The binder covers a largely hydrophobic surface of the nucleoside triphosphatase NudI from Candidatus Cardinium, formed by several strands, a helix and the loops around them. It is a 66-residue minibinder whose first helix makes most of the contacts, with two more helices alongside. All structures here are computed, and each outcome comes from comparing modelled interfaces rather than from measurement.

Target sequence: MALIFLEGCLMSFSDGLIEDFKPIYQIAVCYIVNKDGKVLLLKRDDSNLCGGKWCAPGGKLEKDETPIQTVIRETFEETAIQLNQAQLVFEQTVYMRLLQQETKQDAIDYILHLFKTIAFKDQPTITLNKEHTDYVWVNLQECNKLKVIPGGKELLQLCVSSTDTANLGKYLPLR

Starting binder sequence: RRSSRGGPRGRRRRLLMIALYMAYQLAIADGDQEALDALEAAEEAYDEDDEESEQSLFDAIASVFR

Here is the predicted structure of the unmutated complex.
Amino acid sequence: MALIFLEGCLMSFSDGLIEDFKPIYQIAVCYIVNKDGKVLLLKRDDSNLCGGKWCAPGGKLEKDETPIQTVIRETFEETAIQLNQAQLVFEQTVYMRLLQQETKQDAIDYILHLFKTIAFKDQPTITLNKEHTDYVWVNLQECNKLKVIPGGKELLQLCVSSTDTANLGKYLPLR
Amino acid sequence: RRSSRGGPRGRRRRLLMIALYMAYQLAIADGDQEALDALEAAEEAYDEDDEESEQSLFDAIASVFR
Repeated sequence: MALIFLEGCLMSFSDGLIEDFKPIYQIAVCYIVNKDGKVLLLKRDDSNLCGGKWCAPGGKLEKDETPIQTVIRETFEETAIQLNQAQLVFEQTVYMRLLQQETKQDAIDYILHLFKTIAFKDQPTITLNKEHTDYVWVNLQECNKLKVIPGGKELLQLCVSSTDTANLGKYLPLR
Repeated sequence: RRSSRGGPRGRRRRLLMIALYMAYQLAIADGDQEALDALEAAEEAYDEDDEESEQSLFDAIASVFR
């Protein structure tokens, strides 16, 4: 299992075995991969919150959903692609505990689950719901040219770099 | 104070941006336009070489969860 560590006093990540970890909600995201190794991004409708910005399929876990169930549900709702569990590759779970050094605020715990698909042999057919108005297939360089939901470029970069699992365990928290 | 570009500061920035992404997703899921406006203002002012702007961004992120 890949883990993310943040050095410093503004933010703290820890191992997936964090005691007293009480996440207030969880998000699951899935990068759908085509035969060219590119990922699918969707453009949010201008009338929606963050309208006109690009993002991967995904969303908030509903009550009693697993991350896999969330990915399958959200992907179908947003693209009409029916995924099954065998097509999913779990990439990473990010356990995040936000701490402010200068305050006594309670820690804020949340989880992001990051998936990608195995590469589709044929270009999947995309049928968008009303929440999105366009789609595009991109690599990381092309993603850097898009107006994504803030943090989306870094999230894709995390997905790409997580296939180099030898480096993820090197960054131990100092605090 | 901070290490050189591309090292621990670069990793810190990437993780802060992932936290920002999750804060946006929460605000979107909850339909919280006020939170989105605060996040966008802090993100637009963010300069990774400016500790004050970084703290403001972190504060905006943390406030979404309250």

Mutations always refer to the binder. Each mutant is built on and compared with the working design, the best so far, which is initially the starting sequence.

The first mutant is Y24F+I28Q+G31F. Binder Y24 rests on target C50, I149 and P150, I28 lies against target R44 and C50, and G31 grazes target L49. Predicted affinity decreases. F24 keeps its partners and adds target L49, and F31 reaches target Y25, but Q28 has no stable contact. The binder also shifts and loses a salt bridge to target K60, so blame is hard to assign.

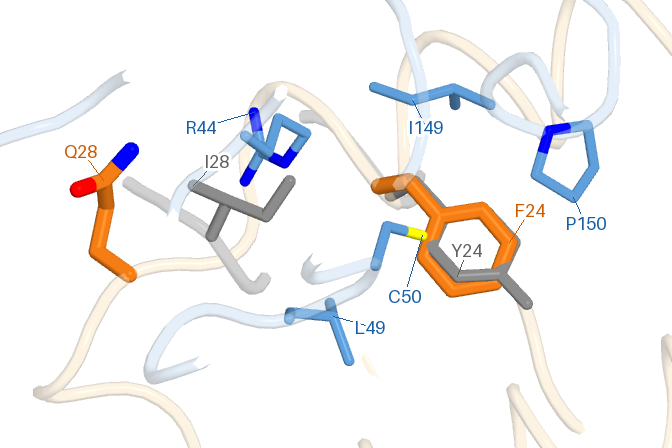
Y24F and I28Q near target R44, C50 and P150, with old side chains gray, new ones orange and target residues blue. Throughout, dashed lines are the polar contacts of just the one model drawn; the text goes by what most predictions agree on, which may be fewer bonds.

M22I+I28Q changes the same isoleucine along with a methionine lying on target Y110, I111 and L112. Predicted affinity is much lower. Q28 hydrogen-bonds to target R44 but leaves C50, while I22 loses target I111. A shorter, branched side chain may fit this strand less well than flexible methionine, though neither mutation is tested alone.

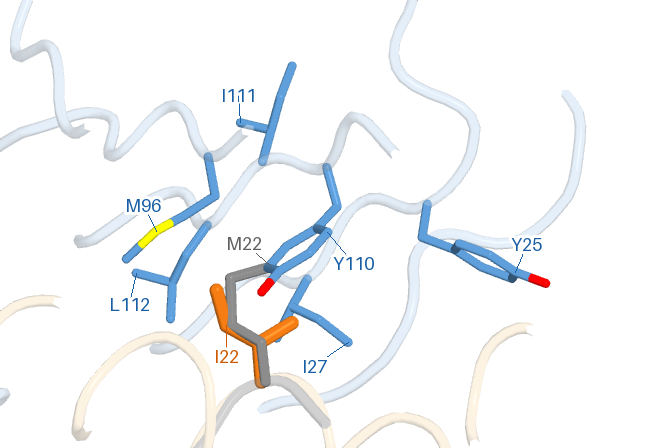
M22I beside target Y110, I111 and L112.

Y24M+L26I alters the tyrosine on target C50, I149 and P150 and a leucine on target Y25. Predicted affinity increases, and this becomes the working design. M24 keeps target I149 and P150 while releasing C50, and I26 stays on target Y25. Both sites remain hydrophobic, so a better fit of shape is plausible, but the contacts do not explain the gain.

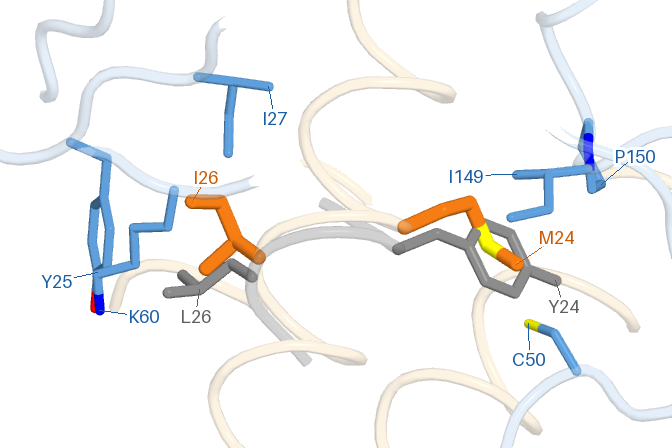
Y24M and L26I with target Y25, C50, I149 and P150.

In A19S+Q33R+A62R, the original residues touch target M96, touch target L49 and skim target L98 and Q100, respectively. Predicted affinity is essentially unchanged, so the working design stays. S19 hydrogen-bonds to target Y110, R33 remains on target L49, and R62 lies along target Q100 and I108. Binder Y21 loses target L112, which may offset these additions.

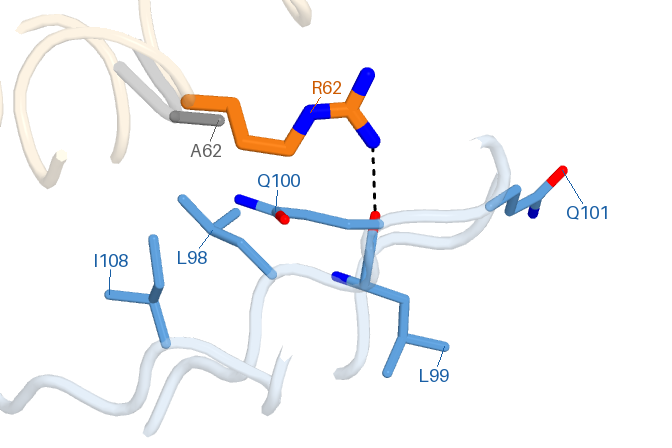
A62R near target L98, Q100 and I108.

L15Y+M17N+A62Y replaces a leucine on target I4 and F13, a methionine on target E154, and the alanine near target Q100. The result is lower predicted affinity. N17 hydrogen-bonds to target E154 and Y62 to the backbone of target D106, but Y15 leaves its hydrophobic partners. The new bonds probably cannot repay that lost packing.

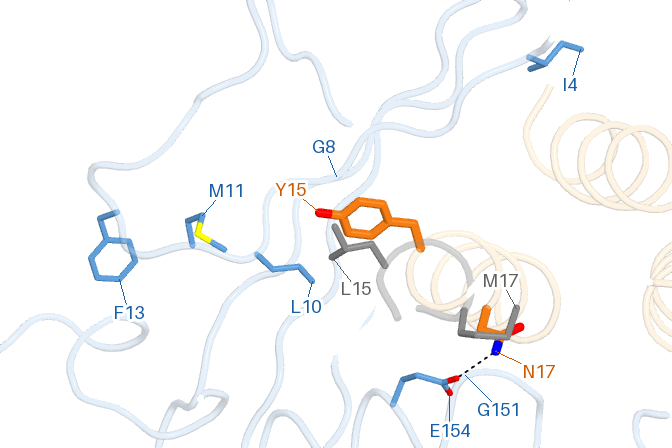
L15Y and M17N among target I4, F13 and E154.

Next is A19S+Y21W+F58V. Binder A19 touches target M96, Y21 sits among target L112, I149, G151, G152 and L155, and F58 rests on target L6 and G8. Predicted affinity is higher, and all three mutations join the working design. W21 gives up target L112 and G152 but adds I27, V29, C55 and P150. S19 hydrogen-bonds to target Y110, and V58 meets target L98. The larger indole plausibly fills the pocket better, although the mutations share the credit.

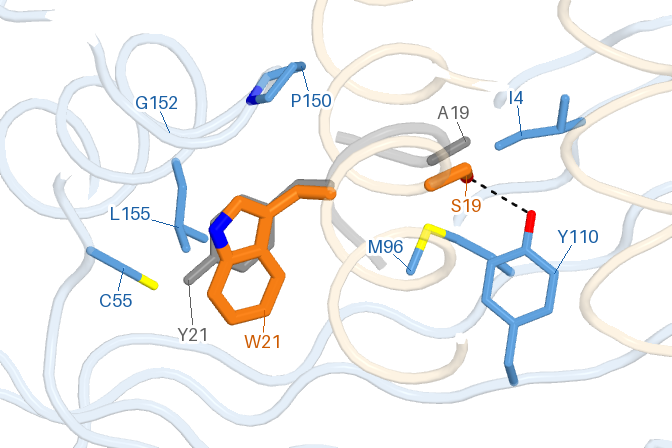
Y21W and A19S with target C55, Y110, P150 and L155.

S3R+Q33R+A62R puts arginine in place of a serine with no lasting contact, the glutamine on target L49 and the alanine now on target Q100. Predicted affinity holds level. R3 finds no partner and R33 keeps target L49. R62 hydrogen-bonds to target Q100 and the backbone of L98 and D106, perhaps only replacing bonds those groups would make with water.

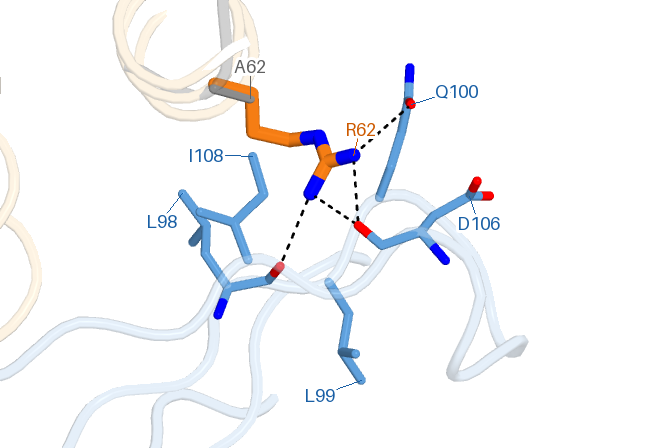
A62R beside target L98, Q100 and D106.

Q33R+A62R changes the same residues on target L49 and Q100 but leaves binder S3 alone. Again, predicted affinity is about the same. R33 stays on target L49 and R62 bonds to the backbone of target L98 and D106, so the extra arginine at binder position 3 appears immaterial. Neither mutant is carried forward.

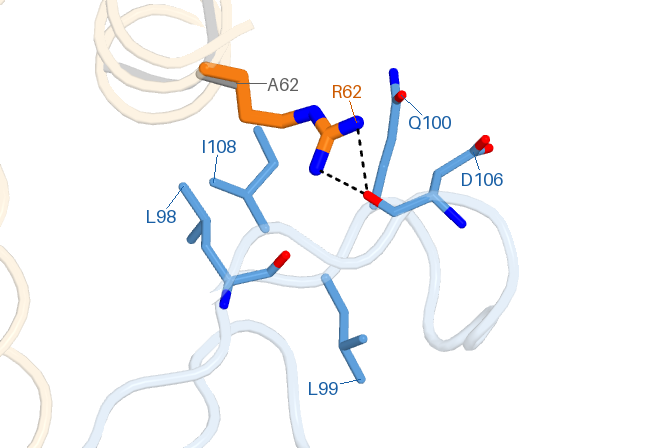
A62R with target L98, D106 and I108.

A62N+F65H pairs the alanine on target Q100 with a phenylalanine that lies on target Y25, I108 and Y110 and makes a backbone hydrogen bond to Y25. Predicted affinity decreases. N62 only brushes the target. H65 keeps the ring's neighbours and adds target I24, but the backbone bond disappears, as does the bond from binder S19 to target Y110. A polar ring likely suits this hydrophobic patch less well.

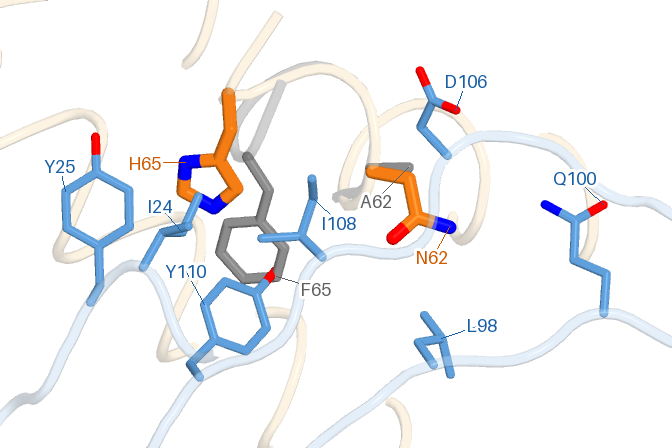
F65H and A62N near target Y25, Q100, I108 and Y110.

R13N+I26T changes an arginine salt-bridged to target E154 and the isoleucine on target Y25. Here predicted affinity is lower. N13 makes no persistent contact, and T26 hardly reaches the target tyrosine. Losing the charge pair, the nonpolar cover on the ring, or both could account for this.

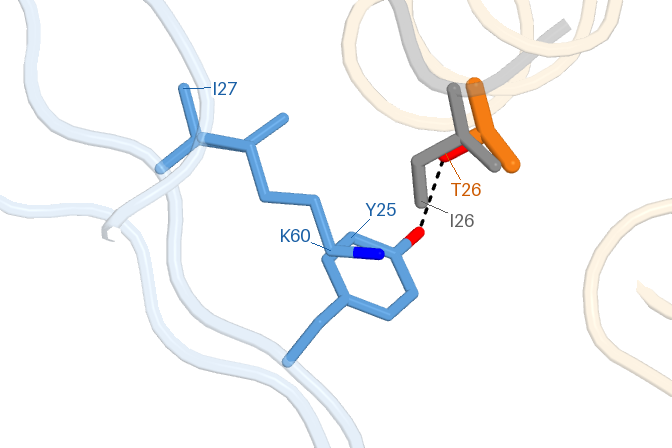
I26T beside target Y25, I27 and K60.

R12E+L15Q+I26H also concerns the first helix. Binder R12 lies on target M11 and F13 and hydrogen-bonds to the M11 backbone, L15 touches target I4 and F13, and I26 covers target Y25. Predicted affinity decreases. E12 loses contact, Q15 moves to target L6, and H26 stays on target Y25, adding a backbone hydrogen bond. As with L15Y, leaving target I4 and F13 may be costly.

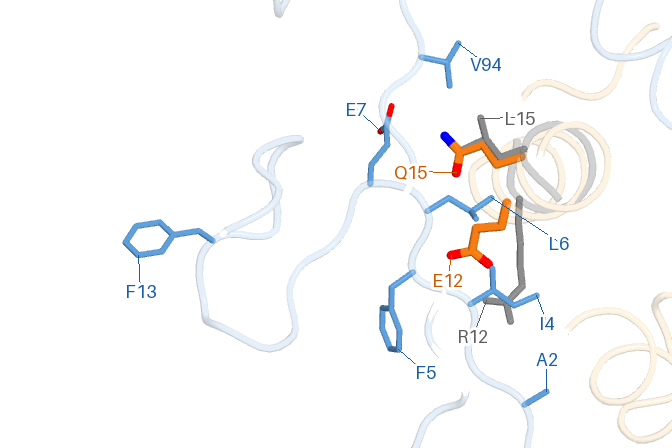
L15Q and R12E near target I4, L6 and F13.

With I28L+Q33S+E51D, the original residues are an isoleucine on target R44 and C50, the glutamine on target L49 and a glutamate with no regular partner. There is no appreciable change in predicted affinity, and the working design stands. L28 keeps both contacts and adds target L49, which S33 now only grazes. D51 stays free. Leucine probably preserves the packing that glutamine did not.

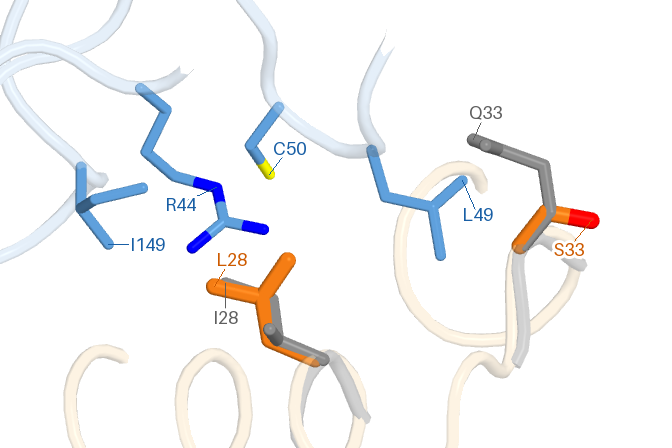
I28L and Q33S with target R44, L49 and C50.

L16F+Q33D+R66A involves a leucine skimming target F13, the glutamine on target L49 and the terminal arginine hydrogen-bonded to target Q100. Predicted affinity decreases sharply. F16 and A66 have no stable contacts, while D33 remains on target L49. Binder R11, R12 and I18 lose target D15, F13 and M96, respectively, but the first two losses also occur in neutral mutants. The lost bond and added negative charge may contribute, yet the size of the drop is unexplained.

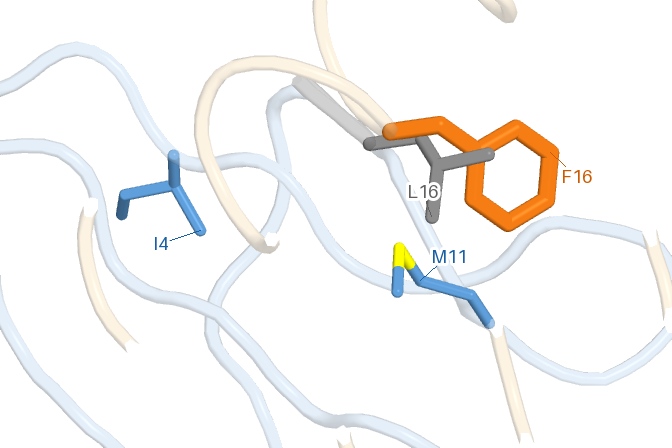
L16F near target I4 and M11.

Q33R+E43L changes second-helix residues touching target L49 and P150, respectively. Predicted affinity remains similar, and neither mutation is kept. Both new side chains retain those partners, suggesting that these peripheral sites tolerate varied chemistry.

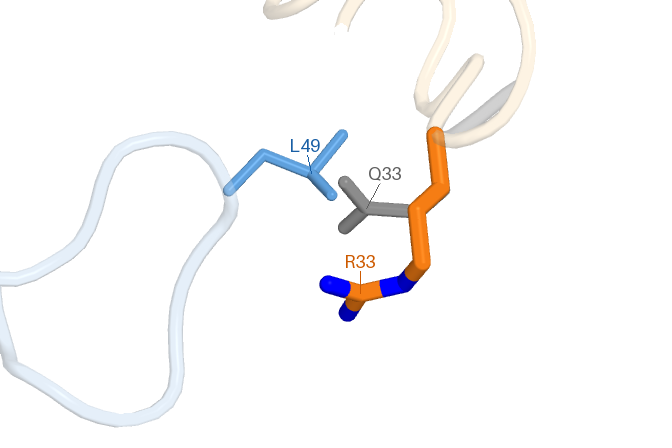
Q33R beside target L49.

In Q55Y+D59E, the glutamine lightly touches target Q100 and the aspartate hydrogen-bonds to it. Predicted affinity is lower. Y55 finds no steady partner, while E59 keeps the bond. Such small contact changes offer no clear reason.

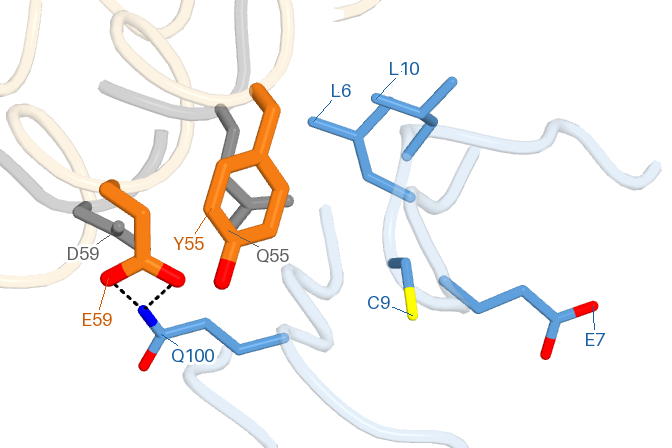
Q55Y and D59E with target L6, E7 and Q100.

L20W+I28Y+E40Y replaces a leucine on target P150, the isoleucine on target R44 and C50, and a glutamate salt-bridged to target K53. Predicted affinity is far lower. The model cannot place this mutant with confidence, so no new contacts can be described. Three bulky rings may crowd the interface, and the charge pair is no longer possible.

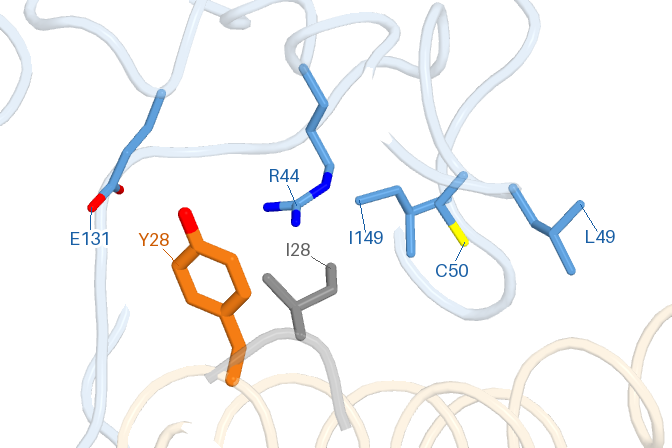
I28Y near target R44, L49 and C50.

W21A+E51D changes the tryptophan enclosed by target I27, V29, C55, I149, P150, G151 and L155, plus the free glutamate. Predicted affinity decreases greatly. A21 touches only target G151 and makes a backbone hydrogen bond with P150, while D51 contacts nothing. Since E51D appeared earlier in a neutral mutant, the emptied pocket is the likely cause.

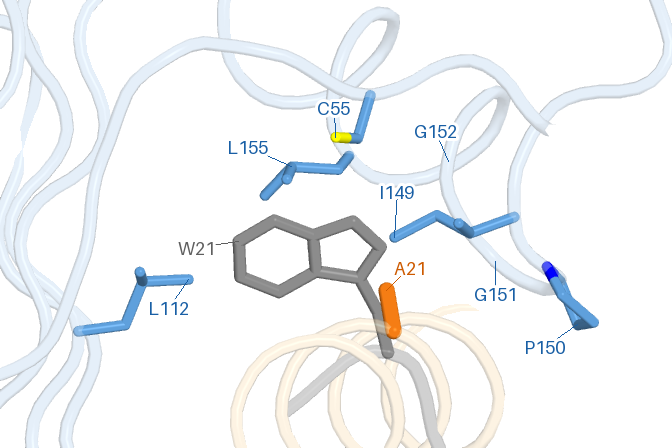
W21A among target C55, I149, P150 and L155.

The best design overall carries A19S+Y21W+Y24M+L26I+F58V. Its predicted affinity is much higher than that of the start, and its interface is modelled with confidence.

Final binder sequence: RRSSRGGPRGRRRRLLMISLWMAMQIAIADGDQEALDALEAAEEAYDEDDEESEQSLVDAIASVFR

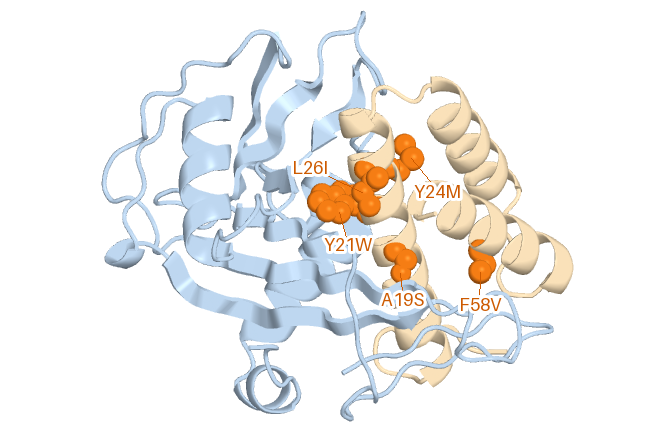
The whole final complex, with the target pale blue, the binder pale orange and side chains that differ from the start as orange spheres.

For this target, the predictions favor a large aromatic residue at binder position 21, with tryptophan filling the pocket between target I27, V29, C55 and the I149 to L155 stretch. Around it they favor nonpolar side chains on the binder: M22 on target Y110 to L112, M24 on target I149 and P150, I26 on target Y25, and isoleucine or leucine at 28 on target R44 and C50. Binder L15 on target I4 and F13, and F65 on target Y25, I108 and Y110, extend this packing. The best design also bonds binder S19 to target Y110, R13 to target E154, E40 to target K53 and R66 to target Q100, though none of these is tested alone.

The predictions argue against shrinking position 21, putting polar residues at 15, 26, 28 or 65, and adding bulky rings at 20, 28 and 40 together. Most of these warnings rest on combined mutations. Arginines at binder positions 3, 33 and 62 bring no predicted benefit, even when they add hydrogen bonds, so the modelled interface seems to depend more on well-fitted hydrophobic packing than on extra contacts at its rim.